# A minibinder for the helical face of a TOBE domain-containing protein

An exposed phenylalanine, one helical turn from another, marks this site on a TOBE domain-containing protein from Lactobacillales. The starting design is a helical minibinder of 74 residues. All structures and binding outcomes here come from a predictive model, not from measurement.

Target sequence: GVIEQYDSPETIYRLPRTKFVAEFIGFENFFSVEKMEAGHYRTQTNQIVKTTNPEPNVTTTVATIRPEDIEIVSEPATNTVAGTVAVRTFLGKSYQYEVETALGTLLVNGTSEQLYETNKTIHLAFPAEKLVILEK

Starting binder: SEELVERFIEKFAKDPQAVSLFMQGNQAAKEEVIEEFRERARELLREVGIEPDEEAEYKLAKKGVRRMLAEAMQ

Here is the predicted structure of the unmutated complex.
């Protein structure tokens, strides 16, 4: 039948299993990755990104992360990428940025406490517990 | 109108069969729920005189599913 195993709402929210469902629940950033070893994936620009989330049993996969889970940081570190702010959109209590990076254009949420102007170079961190790996 | 859209989204998000199937079903069942929401969104758009297209239908479906999850996590 169509009902095989219950997923809690939190599990569905945090760990979708396909890109189609992920898009429907708020994952808006996707980039191709290839598994190198457990928890370690290579991007199309040969950068290594790490995840602590469950991993699919295939090598060619897609990494995804929510705009609100990306962190804007002052210094490069593990799981960071540099980018240039292209667009800033006011969302009411927060802002959303379109950031051009070597991985593509990423959507990143920010607060009103720290604003970034267009053409500003910023650093984006992908916390390993927030980076989810999906089958294509 | 905006009020009709909001009522539609809330009605779908609280539909016991849709909620049960989305939360308890496998990946294919979850996708079927999303497609059913899209089809109902198409019907709403036609009823209010808006020519439906797939992008508008999925936008409404996204709002419905996100509402469903937000309420379930409370």
């Amino acid at each position: 039948g169509v009902i095989e195993q219950y997923d809690s709402p939190e599990t569905i929210y945090r760990l979708p299993r396909t890109k189609f469902v992920a898009e429907f629940i708020g994952f808006e950033n996707f980039f191709s990755v290839e598994k190198m070893e457990a928890g370690h994936y290579r991007t199309q620009t040969n950068q290594i990104v790490k995840t602590t989330n469950p991993e699919p049993n295939v090598t060619t996969t897609v990494a995804t992360i929510r705009p609100e889970d990306i962190e804007i940081v002052s210094e490069p570190a593990t799981n960071t990428v540099a980018g240039t702010v292209a667009v800033r959109t006011f969302l009411g209590k927060s802002y959303q940025y379109e950031v051009e990076t070597a991985l593509g254009t990423l959507l990143v949420n920010g607060t009103s406490e720290q604003l970034y102007e267009t053409n500003k170079t910023i650093h984006l961190a992908f916390p390993a517990e927030k980076l989810v790996i999906l089958e294509k | 109108s905006e009020e009709l859209v909001e009522r539609f989204i809330e009605k779908f998000a609280k539909d016991p069969q849709a909620v049960s199937l989305f939360m308890q079903g496998n990946q294919a069942a979850k996708e079927e729920v999303i497609e059913e929401f899209r089809e109902r969104a198409r019907e709403l758009l036609r009823e209010v005189g808006i020519e439906p297209d797939e992008e508008a239908e999925y936008k409404l479906a996204k709002k419905g599913v996100r509402r469903m999850l937000a309420e379930a996590m409370q």

That phenylalanine is the target's Phe24, which forms a hydrophobic patch with Phe20, Val21 and Ile25. The target's Pro9, Ile12 and Tyr13 extend the patch along a neighbouring helix, and loops bearing Gln5 to Asp7, Arg17 and Thr18 form a polar rim. Binder helices 3 and 4 cover the hydrophobic surface, while helix 2 meets the rim. Each design makes substitutions in the current lead, initially the starting binder, and is judged against it.

## Helix 2 and the end of helix 4

From what the model says, tyrosine in place of Gln27 (helix 2) with phenylalanine in place of Leu69 (helix 4) likely diminishes binding greatly. In the lead, Gln27 hydrogen-bonds to the target's Thr18, and Leu69 rests against its Ile12 and Ile25. The variant cannot be placed reliably, so whether either larger ring fits is unknown.

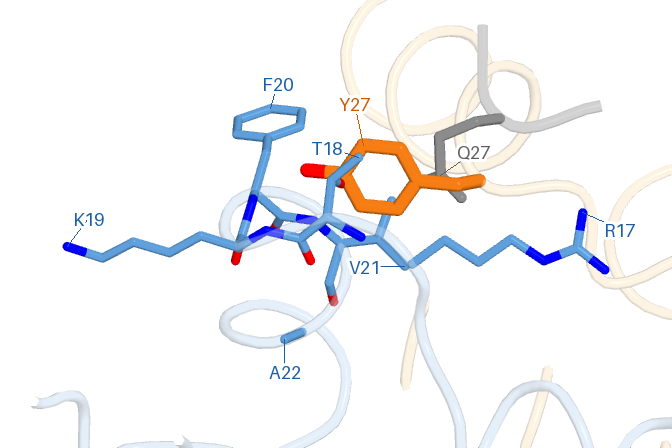
Tyrosine in place of Gln27, overlaid on the earlier pose near target Arg17, Thr18 and Val21, with the old side chain gray, the new one orange and target residues blue. Throughout, dashed lines are the polar contacts of just the one model drawn; the discussion ignores those that don't recur across predictions.

The predicted effect on binding of tyrosine in place of Gln27 with leucine in place of Met73 is a large reduction. Met73, at the end of helix 4, lies against the target's Pro9 and Tyr13. Leucine keeps the hydrophobic character but has less reach. With no trustworthy pose, neither substitution can be singled out.

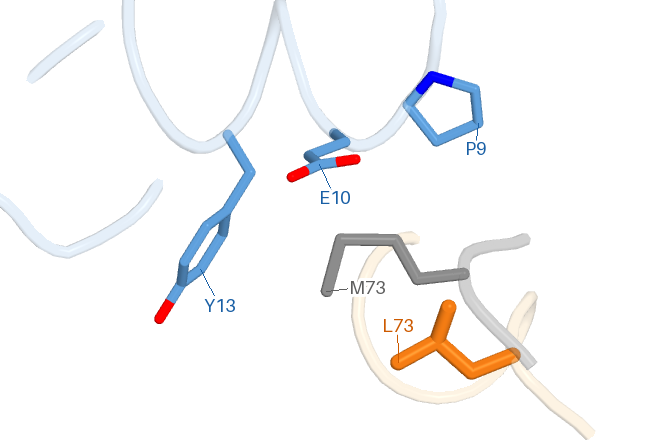
Leucine in place of Met73, overlaid on the earlier pose beside target Pro9, Glu10 and Tyr13.

Computed scoring of histidine in place of Gly25 with leucine in place of Met73 puts the design far below the current lead. Gly25, in helix 2, has no consistent target contact, so a ring there may crowd the binder itself, though the pose is too uncertain to tell. The starting binder remains the lead.

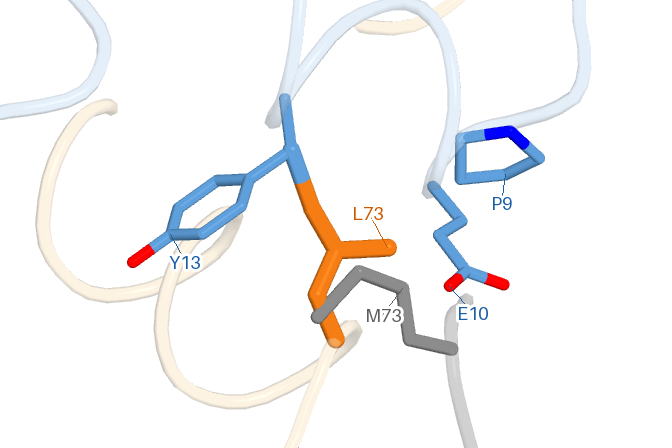
Leucine in place of Met73, with target Pro9, Glu10 and Tyr13.

## Around the target's Phe20 and Phe24

The model suggests that methionine in place of Arg38 (helix 3) with lysine in place of Tyr58 (helix 4) likely enhances binding greatly. Arg38 makes no steady contact, whereas Met38 reaches the target's Phe24. Tyr58 touches both target phenylalanines, and Lys58 keeps only Phe24. The binder's Glu35 also gains the target's Phe20, and its Leu69 gains Tyr13. Flexible, largely aliphatic chains may let the helices settle better around Phe24, although the substitutions share the credit. This design becomes the lead.

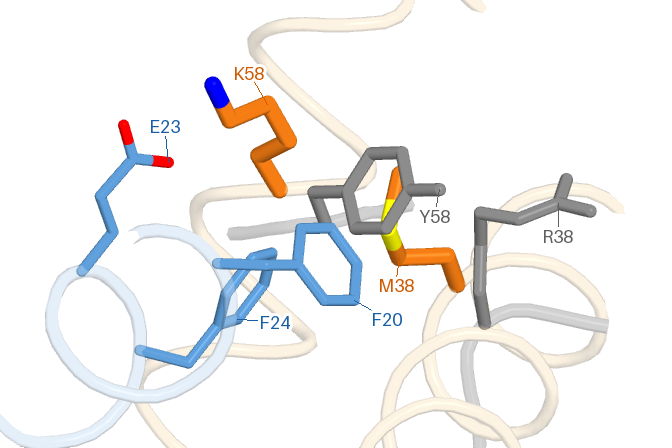
Lysine in place of Tyr58 and methionine in place of Arg38, with target Phe20, Glu23 and Phe24.

For phenylalanine in place of Gln27 with methionine in place of Ile34, the expected effect on binding is a large reduction. Phenylalanine cannot reproduce the glutamine's hydrogen bond to target Thr18. Ile34, in helix 3, sits against the target's Phe20, Val21 and Phe24, where a longer, floppier chain might fit less snugly. No dependable pose confirms either explanation.

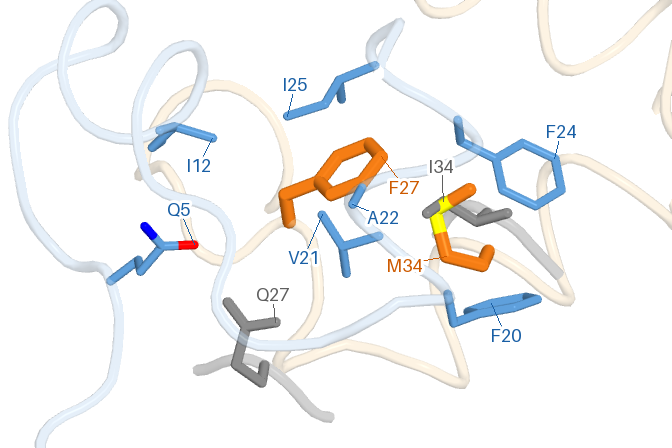
Phenylalanine in place of Gln27 and methionine in place of Ile34, overlaid on the earlier pose near target Gln5, Phe20, Val21 and Phe24.

## The polar rim and the adjoining patch

The model ranks lysine in place of Gln27 with arginine in place of Met38 far below the current lead, and finds no clear binding arrangement. Lysine brings positive charge near the target's Arg17, while arginine replaces the methionine that touches its Phe24. Either could be costly, so this partial reversal does not isolate the value of Met38.

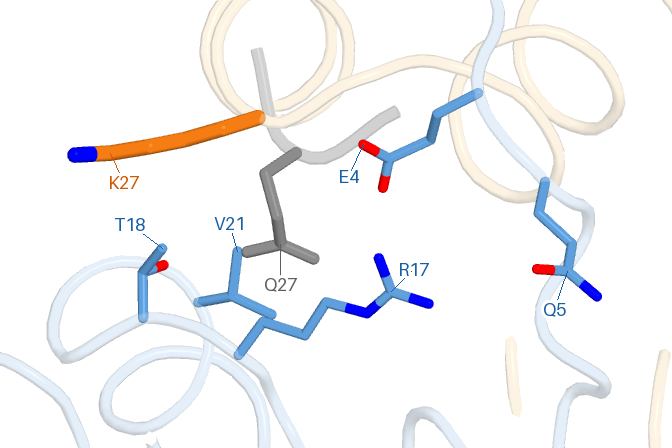
Lysine in place of Gln27, with target Gln5, Arg17 and Thr18.

According to the model, tyrosine in place of Gln27 with phenylalanine in place of Leu69, now alongside Met38 and Lys58, likely enhances binding. Tyr27 trades the bond to target Thr18 for hydrogen bonds to the backbone of Gln5 and Asp7, with its ring against Tyr6 and Arg17. Phe69 covers the same target residues as the leucine does in the lead: Pro9, Ile12, Tyr13 and Ile25.

The pose also shifts. The binder's Phe22 arrives on the target's Phe20, Val21 and Phe24, while binder Lys30 loses Ile12 and binder Glu31 loses Thr18 and Phe20. The same pair fares badly in the starting binder, so its benefit appears to depend on the changes at positions 38 and 58. This design becomes the lead.

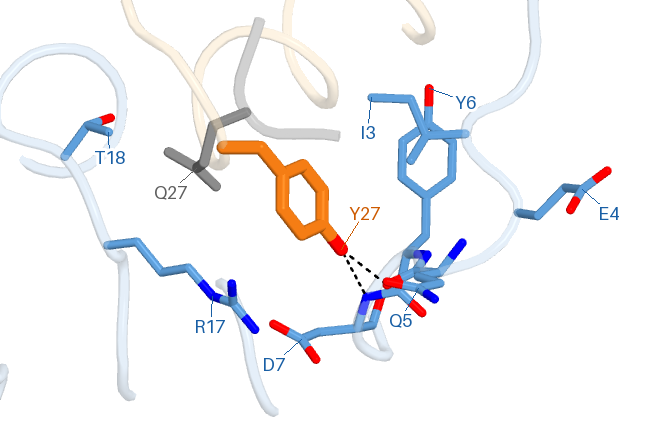
Tyrosine in place of Gln27, with target Gln5, Tyr6, Asp7 and Arg17.

The modelled effect of serine in place of Asn26 (helix 2) with leucine in place of Met73 is a reduction in binding. Asn26 hydrogen-bonds to the backbone of target Arg17. The shorter serine loses that bond and touches the target's Ile12 and Val21. Leu73 retains the methionine's contacts with target Pro9, Glu10 and Tyr13, making the missing bond the likelier cause.

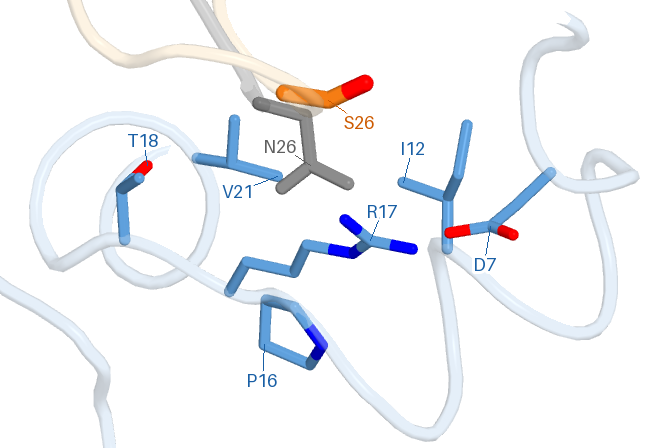
Serine in place of Asn26, with target Ile12, Arg17 and Val21.

## The hydrophobic face and its edges

Isoleucine in place of Phe22 (helix 2) with serine in place of Ala72 (helix 4) is predicted to score about level with the current lead, which stays. Phe22 spans the target's Phe20, Val21, Phe24 and Ile25, but isoleucine reaches only Phe20. Ser72 keeps the alanine's contact with target Pro9, and the binder's Asn26 picks up Ile12. The contacts do not explain why so much lost coverage costs so little.

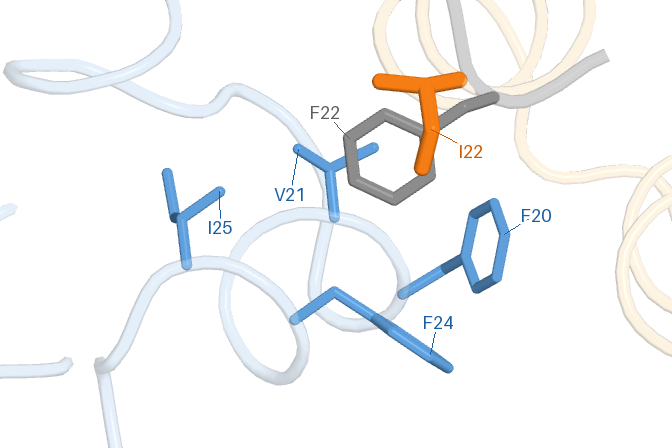
Isoleucine in place of Phe22, with target Phe20, Val21, Phe24 and Ile25.

Going by the model, tyrosine in place of Phe37 with isoleucine in place of Phe69 likely weakens binding greatly. Phe37, in helix 3, meets the target's Phe20 and Phe24, where a hydroxyl may lack a partner. Isoleucine offers less surface to the patch around target Ile12 and Tyr13. Both explanations are tentative, since the pose is unresolved.

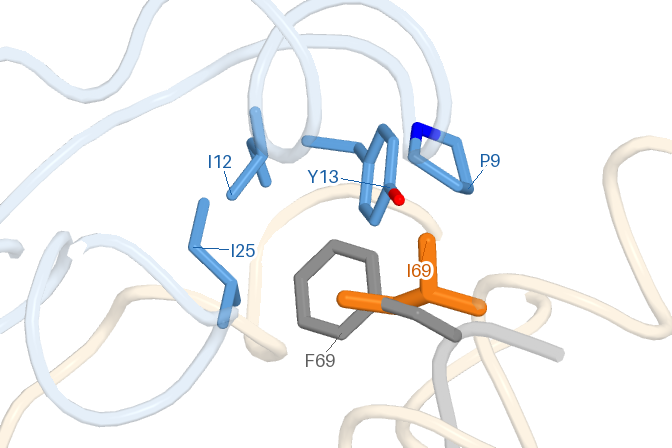
Isoleucine in place of Phe69, with target Pro9, Ile12, Tyr13 and Ile25.

The computed effect of histidine in place of Asn26 with glutamine in place of Ala61 is a large reduction in binding. A rigid ring may not reproduce the asparagine's bond to the backbone of target Arg17. Ala61, in helix 4, only grazes the target's Phe24 and may have little room to grow. The model offers no credible placement to separate these possibilities.

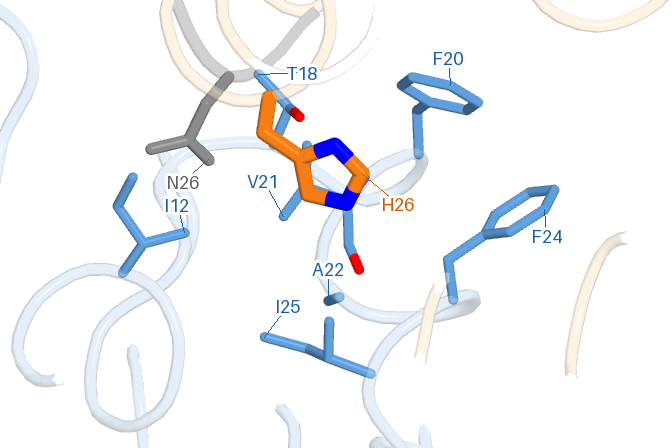
Histidine in place of Asn26, overlaid on the earlier pose near target Ile12, Thr18 and Val21.

Predicted scoring places valine in place of Phe37 with arginine in place of Ala72 below the current lead. Valine keeps the target's Phe20 but no longer reaches Phe24. Arg72 still touches target Pro9, and the binder's Tyr27 adds contact with Gln5. The lost span between the phenylalanines is the most evident cost.

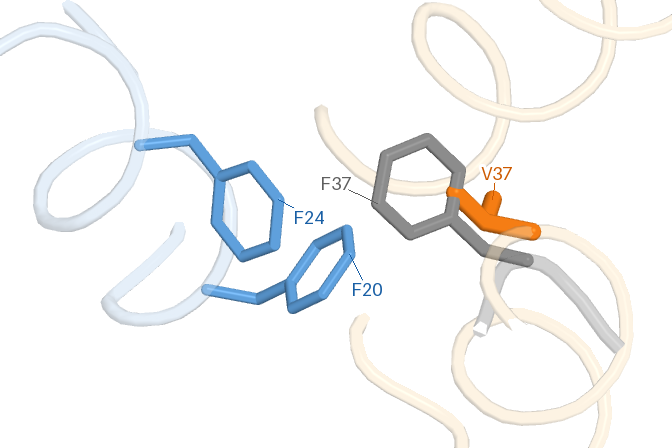
Valine in place of Phe37, with target Phe20 and Phe24.

The model indicates that leucine in place of Ser20 (helix 2) with leucine in place of Phe37 likely diminishes binding. Either residue at binder position 20 just brushes the target's Tyr6. Leu37, like valine, holds target Phe20 and loses Phe24, and a new hydrogen bond from binder Arg66 to the Phe24 backbone does not compensate. Together, the two designs suggest that position 37 needs the reach of a ring.

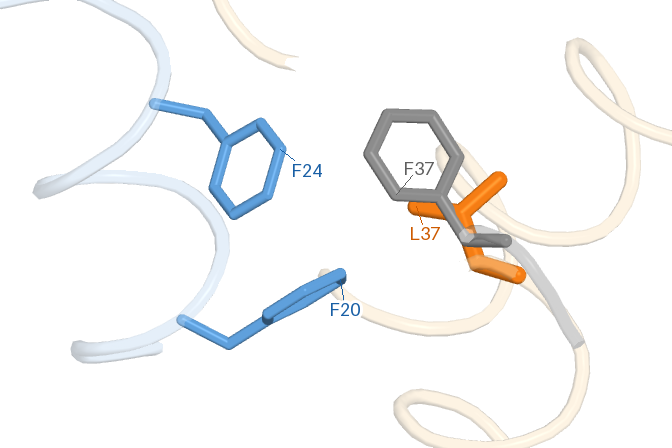
Leucine in place of Phe37, with target Phe20 and Phe24.

With tyrosine in place of both Phe22 and Arg66, the expected effect on binding is a large reduction. Tyr22 brings a hydroxyl to the target's hydrophobic patch. Arg66, in helix 4, only skims target Phe24 and Gly26. Since isoleucine is tolerated at position 22, added polarity or length could be the trouble, but without a reliable pose Tyr66 remains equally suspect.

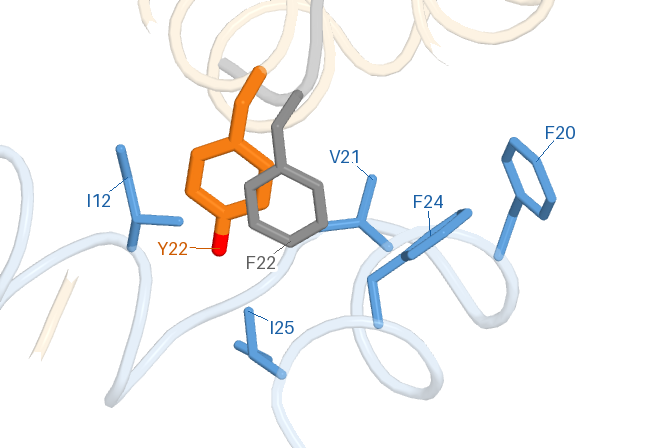
Tyrosine in place of Phe22, with target Phe20, Val21, Phe24 and Ile25.

## The rim loops and helix 3

The model scores phenylalanine in place of Tyr27 with glycine in place of Ala29 below the current lead. Without the hydroxyl, residue 27 loses its bonds to the target's Gln5 and Asp7 backbone and keeps only Tyr6. Gly29, in the loop after helix 2, retains little of the alanine's contact with target Thr18. Both losses plausibly loosen the rim, despite a new bond from binder Arg66 to the target's Phe24 backbone.

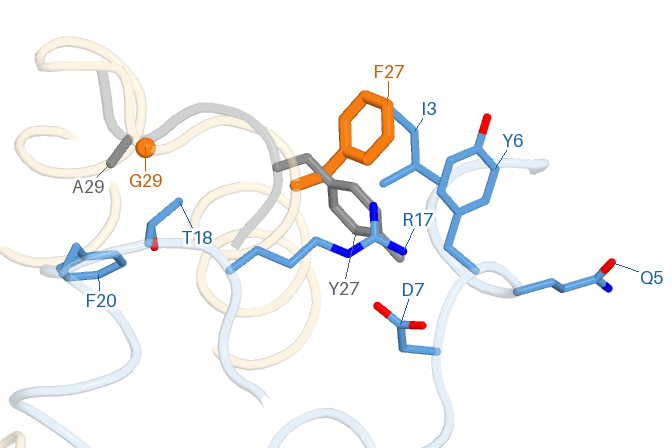
Phenylalanine in place of Tyr27 and glycine in place of Ala29, with target Gln5, Tyr6, Asp7 and Thr18.

By the model's account, leucine in place of Ile34 with tyrosine in place of Phe37 likely diminishes binding greatly. In the lead, both positions meet the target's Phe20, and Phe37 also meets Phe24. Altered branching or an added hydroxyl could disturb that fit, but the pose is indeterminate. Both designs carrying Tyr37 fare badly, though neither tests it alone.

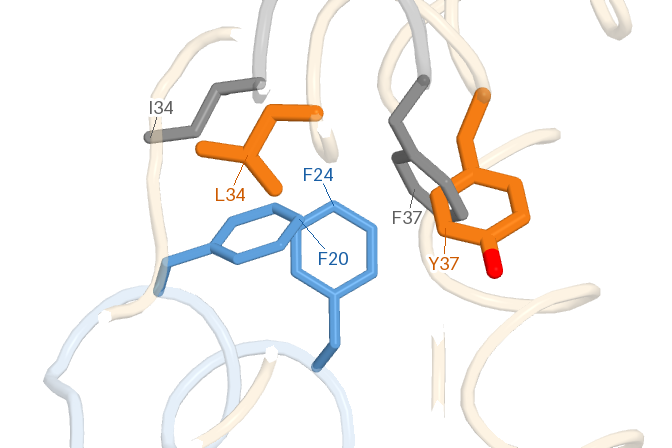
Leucine in place of Ile34 and tyrosine in place of Phe37, overlaid on the earlier pose with target Phe20 and Phe24.

## What the target asks of a binder

The best design carries Tyr27, Met38, Lys58 and Phe69. It is predicted to bind far better than the starting binder, with a confidently modelled interface.

Final binder: SEELVERFIEKFAKDPQAVSLFMQGNYAAKEEVIEEFMERARELLREVGIEPDEEAEKKLAKKGVRRMFAEAMQ

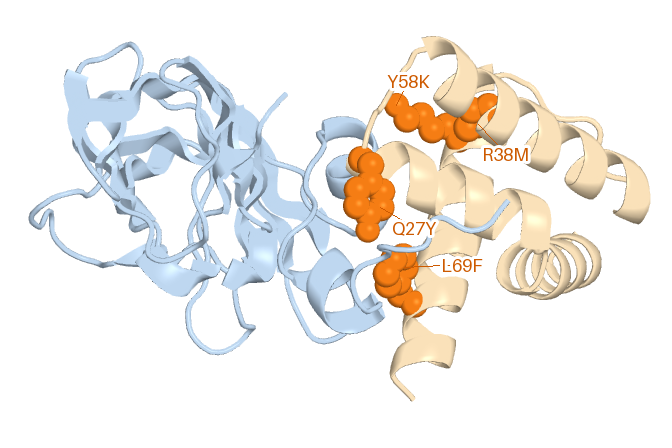
The whole final complex, with the target pale blue, the binder pale orange and side chains that differ from the start shown as orange spheres.

The predictions favor hydrophobic cover for the target's Phe20 and Phe24, supplied by the binder's Phe22, Ile34, Phe37 and Val65 and the chains of Lys58 and Lys62. Position 37 prefers phenylalanine, while position 22 also accepts isoleucine. Lys58 adds a salt bridge to target Glu23. Met38 is favored as its partner, although it has no steady target contact in the final pose. The binder's Phe69 and Met73 provide large nonpolar side chains for the patch around target Pro9 and Tyr13.

At the rim, the predictions favor side chains that reach the target's backbone: Asn26 for Arg17, and Tyr27 for Gln5 and Asp7, the latter only with Met38 and Lys58 present. Because every substitution comes in a pair, the cautions are inferences. The model argues against removing those hydrogen bonds, shrinking Phe37, adding hydroxyls over the target's phenylalanines, and assuming that a substitution behaves alike in different backgrounds.